The starting design is a nanobody that sits against an acetyltransferase from Rathayibacter, touching it with both its framework and its CDR loops.

Target sequence: MISEVHHDEDHSRYTLWLEGEAVGLADYTRRGTDVVFLHTEIAPEHRHEGLGQRLIEAALDDAHQRGAQVVPLCPFVAQFISEHPDYQEMVAR

Starting nanobody: QVQLQESGGGLVQAGGSLRLSCAASGNIISTDTMGWYRQAPGKEREFVAAILSDGALLYADSVKGRFTISRDNAKNTVYLQMNSLKPEDTAVYYCASITSDYWGQGTQVTVSS

This is the structural model for those sequences.
């Protein structure tokens, strides 16, 4: 099973694709150089399969590579960071 | 150790208004990003509104134009003014300090049709 995460900069979101079908998204807004995550959504039939974690991991890795800090207003992103301490250093105030 | 306490929830008819308050026991309201979240039965907790440490205001699309977050640093309190309430706004509302990971116990808001 092949999944891909794409950064859709035009719509300020990361999208998760499974076998060519969009199955999830993480919406953000920018504040200066910070990425503010607002909402995470996974298609109901794919929930509880770890896809949300894969989506957020890829989004945070991309933000880190670009030198951005993050504001995790989305509860899913906040919980992911709390469970993965390596990401805590990129959290903005 | 900081404690957050929500108040102001209750039963209200659709179209009505409520104001929620979140009082903090520590001096974090003026220095941390503060947020309101909600959780309806059977659903995930979702973001509602935030006031960032620099004063910027952010809202979920579902509440823009109806809800207003504010803070009163002298009272060490964050507010959520909820207007034009709808039945889908029914939930337990939580106050949180996002950067310090403190959460209140929640206050029930019920909007009857």
């Amino acid at each position: 099973m092949i999944s891909e995460v794409h950064h859709d900069e035009d719509h300020s979101r990361y999208t998760l694709w499974l076998e060519g079908e969009a199955v999830g998204l993480a919406d953000y807004t920018r504040r200066g150089t910070d990425v503010v995550f607002l909402h995470t959504e996974i298609a109901p039939e794919h929930r509880h399969e770890g896809l949300g974690q894969r989506l957020i991991e890829a989004a945070l890795d991309d933000a880190h590579q670009r030198g951005a800090q993050v504001v995790p207003l989305c509860p899913f992103v906040a919980q992911f960071i709390s469970e993965h301490p390596d990401y805590q250093e990129m959290v903005a105030r | 150790q900081v404690q957050l306490q929500e108040s102001g929830g209750g039963l209200v008819q659709a179209g009505g208004s409520l104001r929620l308050s979140c009082a903090a026991s520590g001096n974090i309201i003026s220095t941390d990003t503060m947020g309101w979240y909600r959780q309806a039965p059977g659903k995930e907790r979702e973001f509602v509104a935030a006031i960032l440490s620099d004063g910027a205001l952010l809202y979920a699309d579902s509440v823009k134009g109806r809800f207003t977050i504010s803070r009163d640093n002298a009272k060490n309190t964050v507010y959520l003014q909820m207007n034009s309430l709808k039945p889908e706004d029914t939930a337990v509302y939580y106050c949180a300090s996002i950067t310090s990971d403190y959460w209140g116990q929640g206050t029930q808001v019920t909007v009857s049709s």

Numbering is sequential along each chain, not an antibody scheme. The binder's Tyr37 hydrogen-bonds to the backbone of target Leu73 and rests against that residue and target Pro75. Binder Phe47, Ala50 and Leu58 gather around the same leucine. In CDR2, Leu52 leans on target Arg31 and Asp54 forms a salt bridge with it, while Thr33 in CDR1 and Thr99 in CDR3 meet the target's terminal Arg93. All structures and binding effects here are computed, not measured.

Each step makes replacements in the template, the best binder so far.

What happens on changing aspartate 54 to glutamate?

Prediction: The effect is positive, and this becomes the template. The longer side chain actually gives up the salt bridge to target Arg31. The benefit may be indirect, since binder Asp32 gains a salt bridge with target Arg93 and binder Asp101 a hydrogen bond to target Ser82.

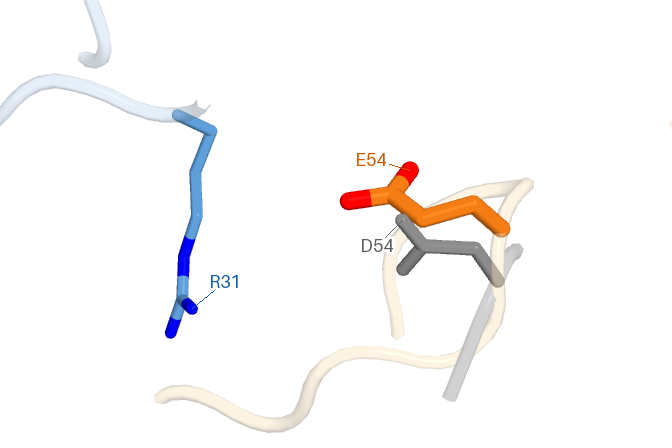
Aspartate 54 to glutamate near target Arg31, with the old side chain gray, the new one orange and the target blue. Throughout, dashed lines are the polar contacts of just the one model drawn; some don't hold up in repeat predictions, and the text doesn't count them.

How does the binder respond to alanine 50 to glycine with leucine 58 to lysine?

Prediction: Computed affinity is about the same, so the template stays. Both CDR2 positions leave target Leu73. In a different pose, binder Lys58 bonds to the backbone of target His11 and forms a salt bridge with target Asp27, though it lies near the like-charged target Arg13. Gains and losses may cancel.

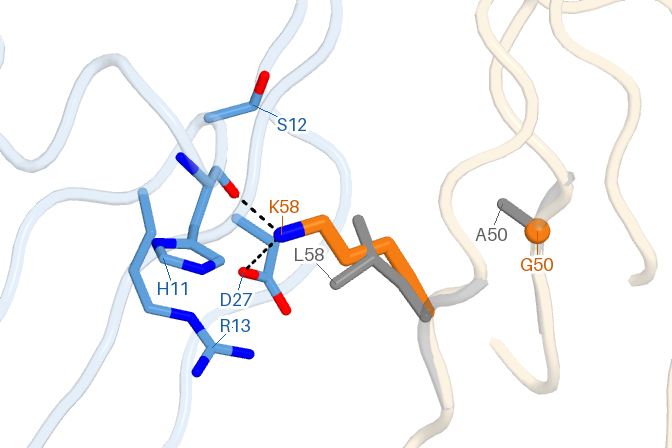
Leucine 58 to lysine and alanine 50 to glycine near target His11, Arg13 and Asp27, with the old binder overlaid on the new pose.

What follows from serine 53 to tyrosine, glutamate 54 to isoleucine and aspartate 101 to arginine?

Prediction: The effect is strongly negative. In the template, binder Ser53 hydrogen-bonds to the backbone of target Arg93, and binder Asp101 to target Ser82. The variant cannot be placed reliably, so its contacts cannot show which replacement is responsible.

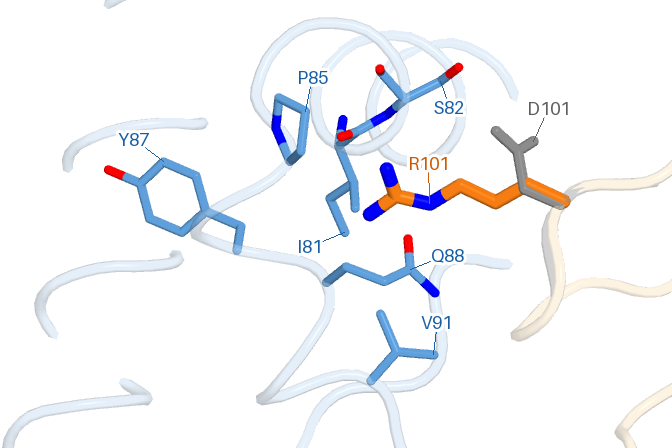
Aspartate 101 to arginine, overlaid on the earlier pose, near target Ile81, Ser82 and Gln88.

What do threonine 33 to isoleucine, alanine 56 to aspartate and leucine 58 to phenylalanine do together?

Prediction: Modelled affinity increases greatly, and all three enter the template. Where binder Thr33 only grazed the target, Ile33 settles on the nonpolar target Pro72 and Val91. In CDR2, Asp56 makes a salt bridge with target Arg31 that alanine cannot. Binder Phe58 keeps leucine's contact with target Leu73 and spreads its broader surface over target Arg31, Val36 and Val71. The pose shifts, bringing binder Leu52 and Glu54 against target Arg93. Any of the replacements could contribute.

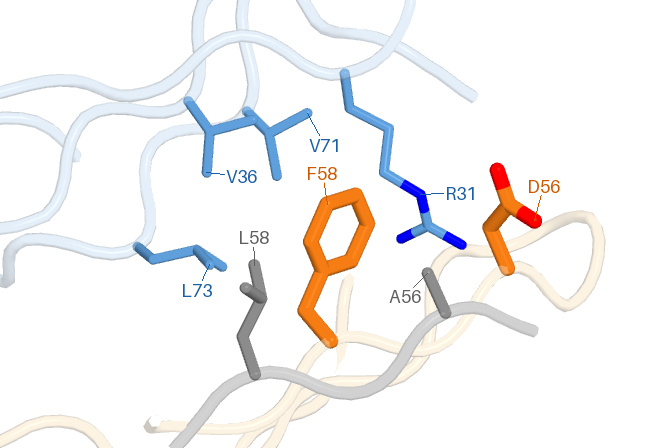
Leucine 58 to phenylalanine and alanine 56 to aspartate beside target Arg31, Val36, Val71 and Leu73.

What comes of alanine 50 to isoleucine with glutamate 54 to tyrosine?

Prediction: A large negative effect leaves the template in place. Binder Ile50 presses on target Leu73, which alanine hardly reached. Binder Tyr54 keeps the backbone hydrogen bond and packing with target Arg93 but, being uncharged, loses the salt bridge. Hydrogen bonds from binder Ser53 and Leu57 also disappear, suggesting a disturbed fit along CDR2.

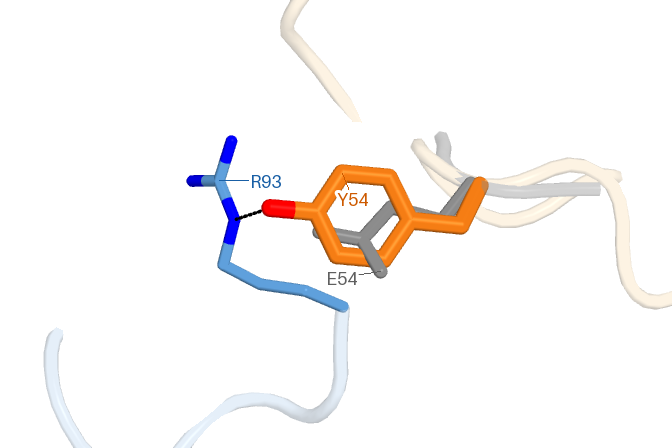
Glutamate 54 to tyrosine beside target Arg93.

How does the design fare with leucine 52 to isoleucine, aspartate 56 to methionine and phenylalanine 58 to leucine?

Prediction: Expected affinity decreases sharply. No dependable pose emerges, so the cause is uncertain. The replacements remove the charge that pairs with target Arg31 and the ring that covers target Val36 and Val71, and they reshape the side chain lying on target Ala92 and Arg93.

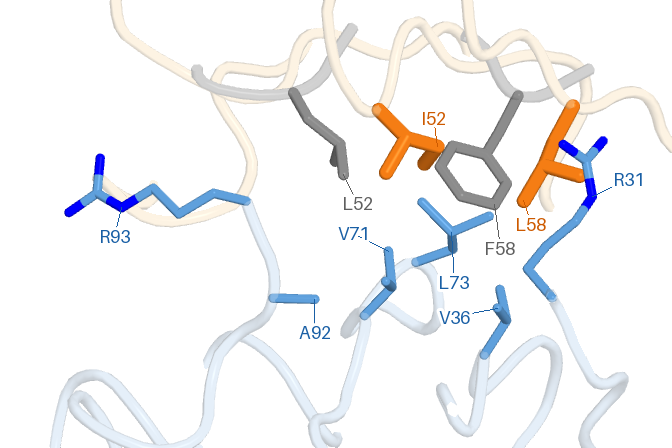
Phenylalanine 58 to leucine and leucine 52 to isoleucine with target Arg31, Val36, Val71, Leu73, Ala92 and Arg93.

What is the effect of isoleucine 33 to threonine, aspartate 56 to alanine and phenylalanine 58 to tyrosine?

Prediction: It is strongly negative. Binder Thr33 lacks isoleucine's packing on target Pro72 and Val91, and binder Ala56 loses the salt bridge to target Arg31. Binder Tyr58 still covers target Val36 and Leu73, but no longer Arg31 or Val71. The pose shifts, and the added hydroxyl cannot be judged separately.

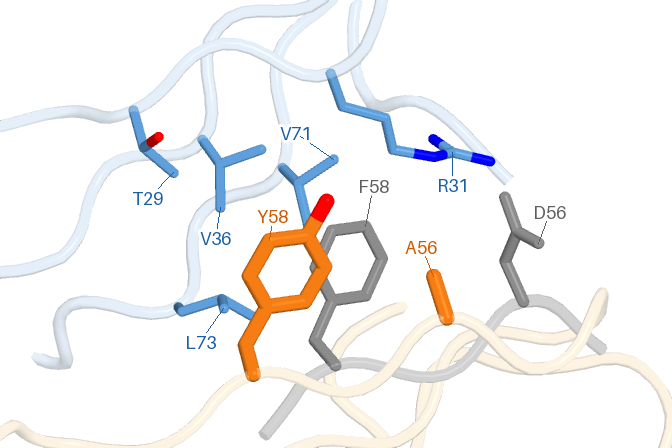
Phenylalanine 58 to tyrosine and aspartate 56 to alanine near target Arg31, Val36, Val71 and Leu73.

What results from serine 53 to proline, leucine 57 to serine and threonine 99 to isoleucine?

Prediction: The effect is roughly neutral, and the template is kept. Binder Pro53 rests on target Arg93 in place of serine's hydrogen bond. Binder Ser57 preserves the bond to target Arg31, which comes from the binder's backbone. In CDR3, Ile99 extends beyond target Val91 to Pro72, Gln88 and Ser82, while binder Ile33 loses target Pro72.

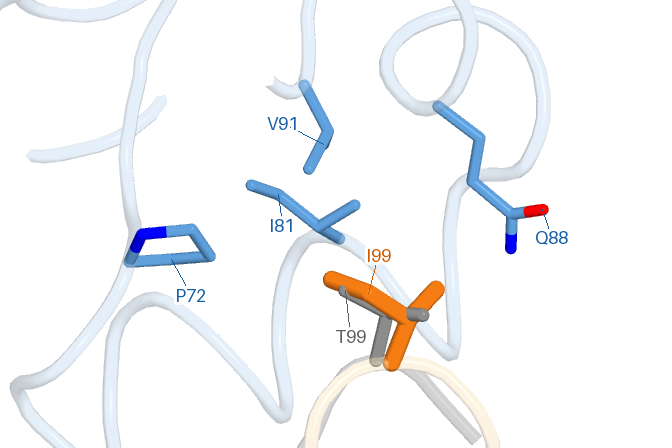
Threonine 99 to isoleucine among target Pro72, Ile81, Gln88 and Val91.

What does aspartate 101 to leucine do by itself?

Prediction: Computed affinity decreases. This CDR3 leucine lies against the target's helical Ala78, Gln79 and Ser82, a patch aspartate only brushed. However, binder Ile33 and Ile98 let go of target Pro72, and binder Thr99 of target Val91. The new packing seems to cost more elsewhere than it gains.

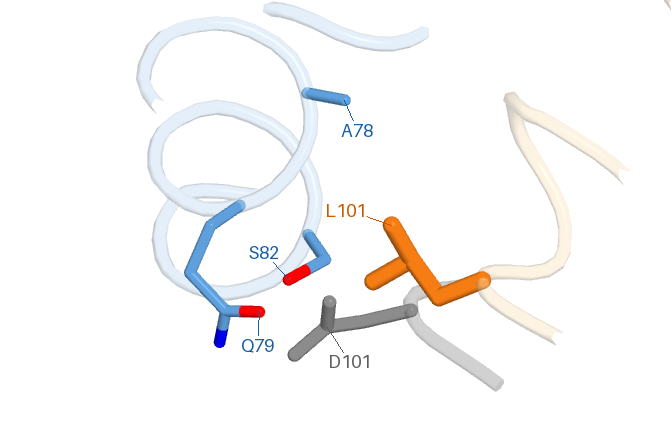
Aspartate 101 to leucine beside target Ala78, Gln79 and Ser82.

What happens with isoleucine 33 to glutamate, aspartate 56 to alanine and leucine 57 to threonine?

Prediction: This step has a negative effect. The binder adopts another pose, in which its Glu33 only skims target Arg31 and its positions 56 and 57 lose their bonds to that arginine. A charge plausibly suits target Pro72 and Val91 less well than isoleucine does, though that replacement is not isolated.

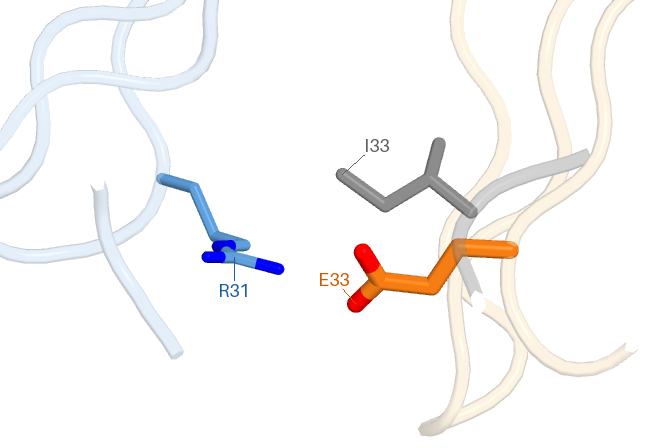
Isoleucine 33 to glutamate near target Arg31, with the old binder overlaid on the new pose.

How does serine 53 to alanine compare with the template?

Prediction: Modelled affinity is essentially unchanged, and serine stays. Alanine has no hydroxyl, and the hydrogen bond to the backbone of target Arg93 is lost. That bond therefore appears dispensable.

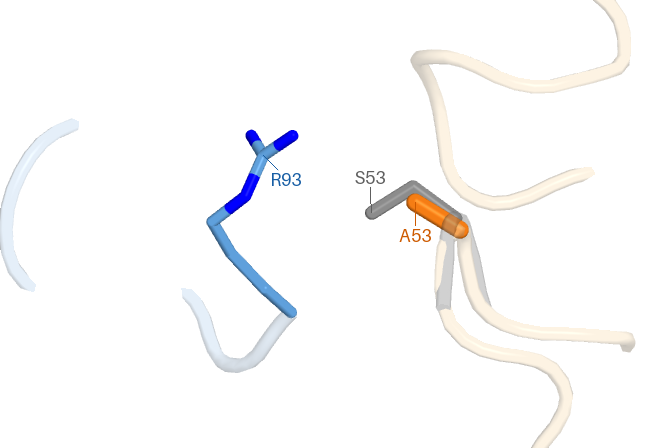
Serine 53 to alanine beside target Arg93.

What about isoleucine 33 to threonine with aspartate 56 to alanine?

Prediction: There is a large decrease in expected affinity. Binder Thr33 again fails to cover target Pro72 and Val91, and binder Ala56 touches target Arg31 without a salt bridge. As the pose shifts, binder Glu54 moves from target Arg93 to Arg31. Binder Phe58 is still present, so it seems unable to deliver the earlier gain without one or both of its companions.

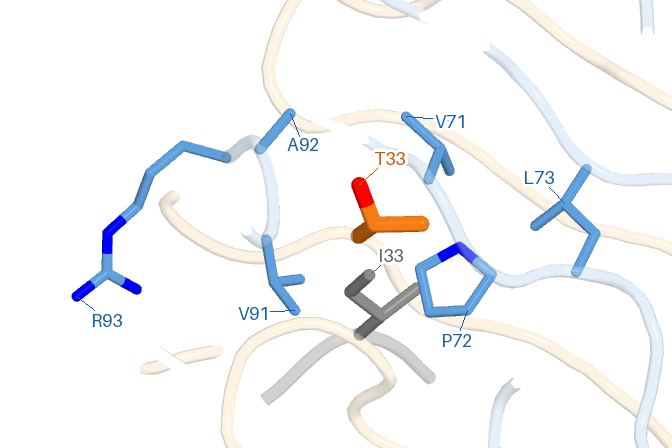
Isoleucine 33 to threonine near target Pro72, Leu73, Val91 and Arg93.

What does changing glutamate 54 to aspartate do in this template?

Prediction: The effect is negative. Glutamate holds target Arg93 through a backbone hydrogen bond, packing and a salt bridge. The shorter aspartate pairs with target Arg31 instead, in a shifted pose where binder Leu52 and Ser53 also lose their hold on target Arg93. The charge is the same, so reach probably makes the difference.

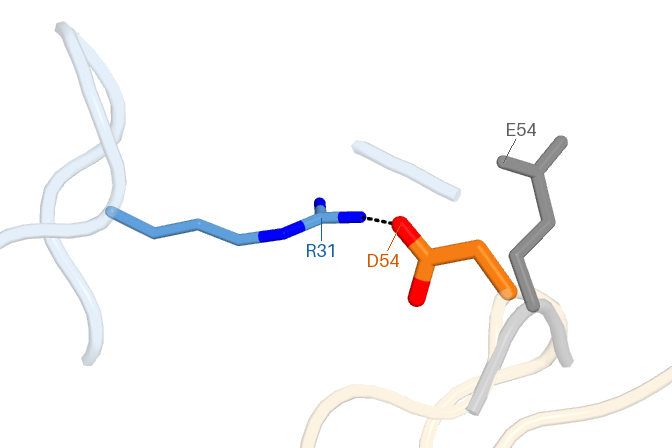
Glutamate 54 to aspartate near target Arg31, with the old binder overlaid on the new pose.

What follows from serine 53 to arginine, leucine 57 to phenylalanine and serine 100 to valine?

Prediction: Computed affinity holds about level, and the template stands. Binder Arg53 bonds to the backbone of target Ala92 and Arg93, perhaps offset by bringing two positive charges close. Binder Phe57 keeps the backbone bond to target Arg31, and binder Val100, like serine, scarcely meets target Ser82.

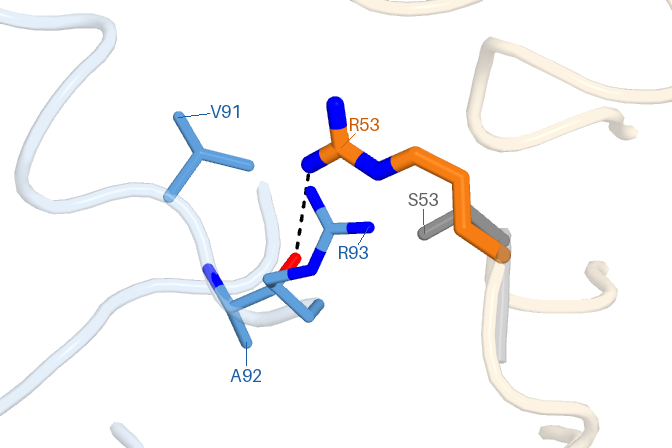
Serine 53 to arginine beside target Val91, Ala92 and Arg93.

How does the binder respond to leucine 52 to valine, serine 53 to aspartate and isoleucine 98 to tryptophan?

Prediction: Its modelled affinity decreases steeply. In the template, binder Leu52 lies on target Ala92 and Arg93, and Ile98 in CDR3 on target Pro72. Valine may be too short or tryptophan too bulky, but without a trustworthy pose the contacts cannot say.

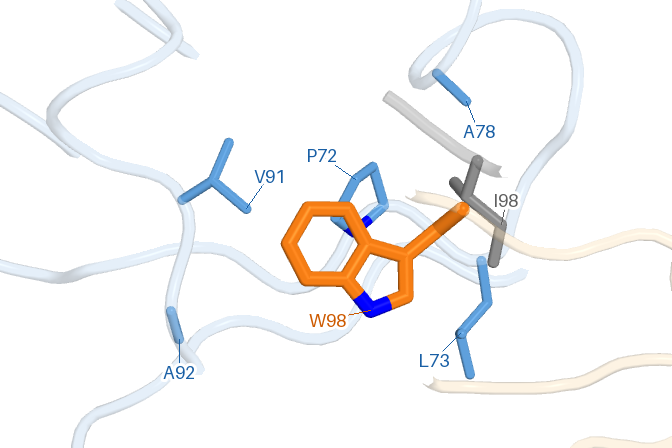
Isoleucine 98 to tryptophan among target Pro72, Leu73, Ala78 and Val91.

What comes of leucine 52 to phenylalanine with serine 53 to arginine?

Prediction: The pair has a negative effect. Binder Phe52 sits on target Arg31 and Val71 instead of Ala92 and Arg93, and the shifted pose takes binder Glu54 to target Arg31 too. Binder Arg53 retains a bond to the target's backbone and was tolerated in an earlier combination, making phenylalanine the likelier cause.

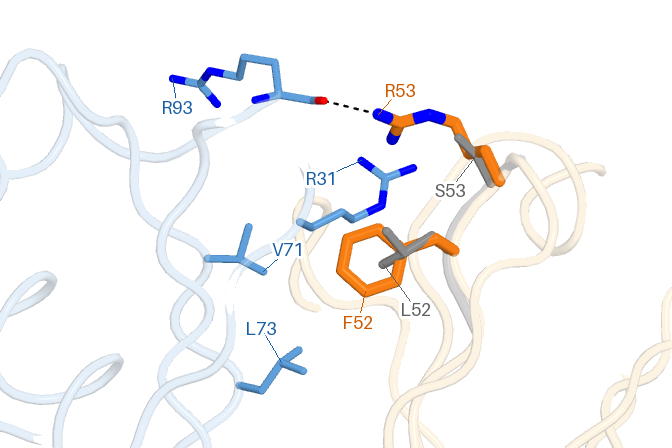
Leucine 52 to phenylalanine and serine 53 to arginine near target Arg31, Val71 and Arg93, with the old binder overlaid on the new pose.

What results from serine 100 to tyrosine with aspartate 101 to glycine?

Prediction: Expected affinity increases, and both replacements join the template. The old CDR3 residues made only glancing contact around target Ser82, as glycine still does. Binder Tyr100 now lies against target Gln88, with which binder Thr99 gains packing and a backbone hydrogen bond. The ring offers more surface and glycine may help the loop settle, but their shares cannot be separated.

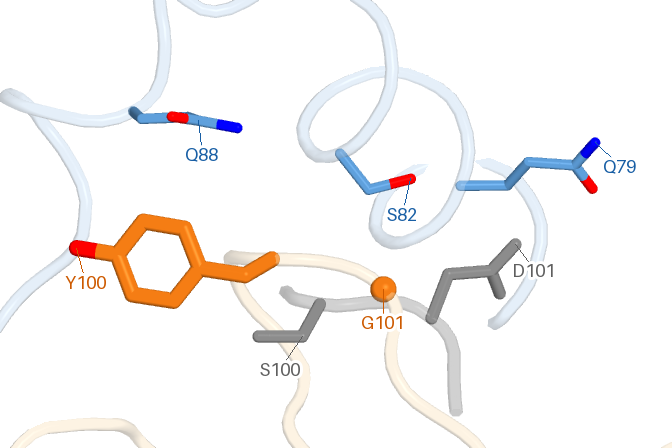
Serine 100 to tyrosine and aspartate 101 to glycine beside target Gln79, Ser82 and Gln88.

What do leucine 52 to alanine and threonine 99 to valine do together?

Prediction: Their effect is strongly negative. Binder Leu52 spans target Val71 and Arg93, whereas alanine hardly reaches the arginine. Binder Val99 contacts target Gln88, Val91 and Arg93, but the backbone hydrogen bond to Gln88 is gone. Binder Asp56 also loses target Arg31, and binder Tyr100 loses target Gln88, suggesting a wider loosening.

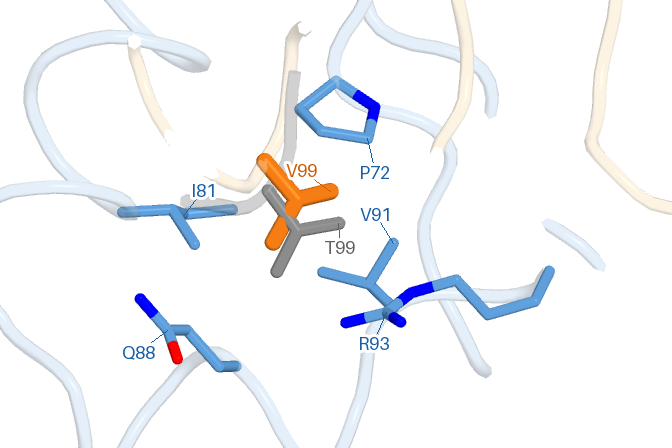
Threonine 99 to valine among target Pro72, Gln88, Val91 and Arg93.

The best design overall carries Ile33, Glu54, Asp56, Phe58, Tyr100 and Gly101, and its predicted affinity is far above that of the start.

Final nanobody: QVQLQESGGGLVQAGGSLRLSCAASGNIISTDIMGWYRQAPGKEREFVAAILSEGDLFYADSVKGRFTISRDNAKNTVYLQMNSLKPEDTAVYYCASITYGYWGQGTQVTVSS

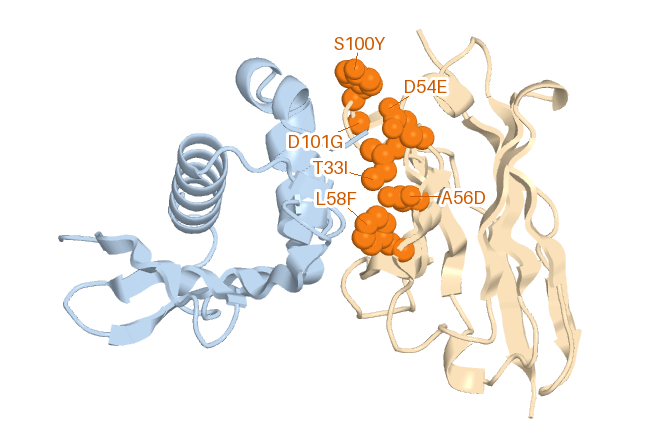
The whole final complex, with the target pale blue, the binder pale orange and side chains that differ from the start as orange spheres.

Against this target, the predictions favor aromatic cover for the nonpolar patch around its Leu73. The binder's Tyr37 and Phe47, never varied here, lie on that leucine, and its Phe58 extends the cover to target Val36 and Val71. They also favor an acidic CDR2 residue at each of two target arginines: aspartate at binder position 56 for Arg31, and the longer glutamate at 54 for Arg93, with leucine at 52 alongside. In CDR3, they favor Thr99 and Tyr100 against target Gln88, followed by glycine. Binder Ile33 belongs to the favored combination, although its own contribution is unresolved and its contact with target Pro72 appears expendable.

Binder positions 53 and 57 seem to accept quite different side chains. The predictions argue against shortening binder Glu54 or putting leucine at 101. They also discourage replacing binder Leu52 or removing the charge at 56, although those changes were only tried alongside others. Added packing is worth keeping only if the rest of the interface does not lose more in exchange.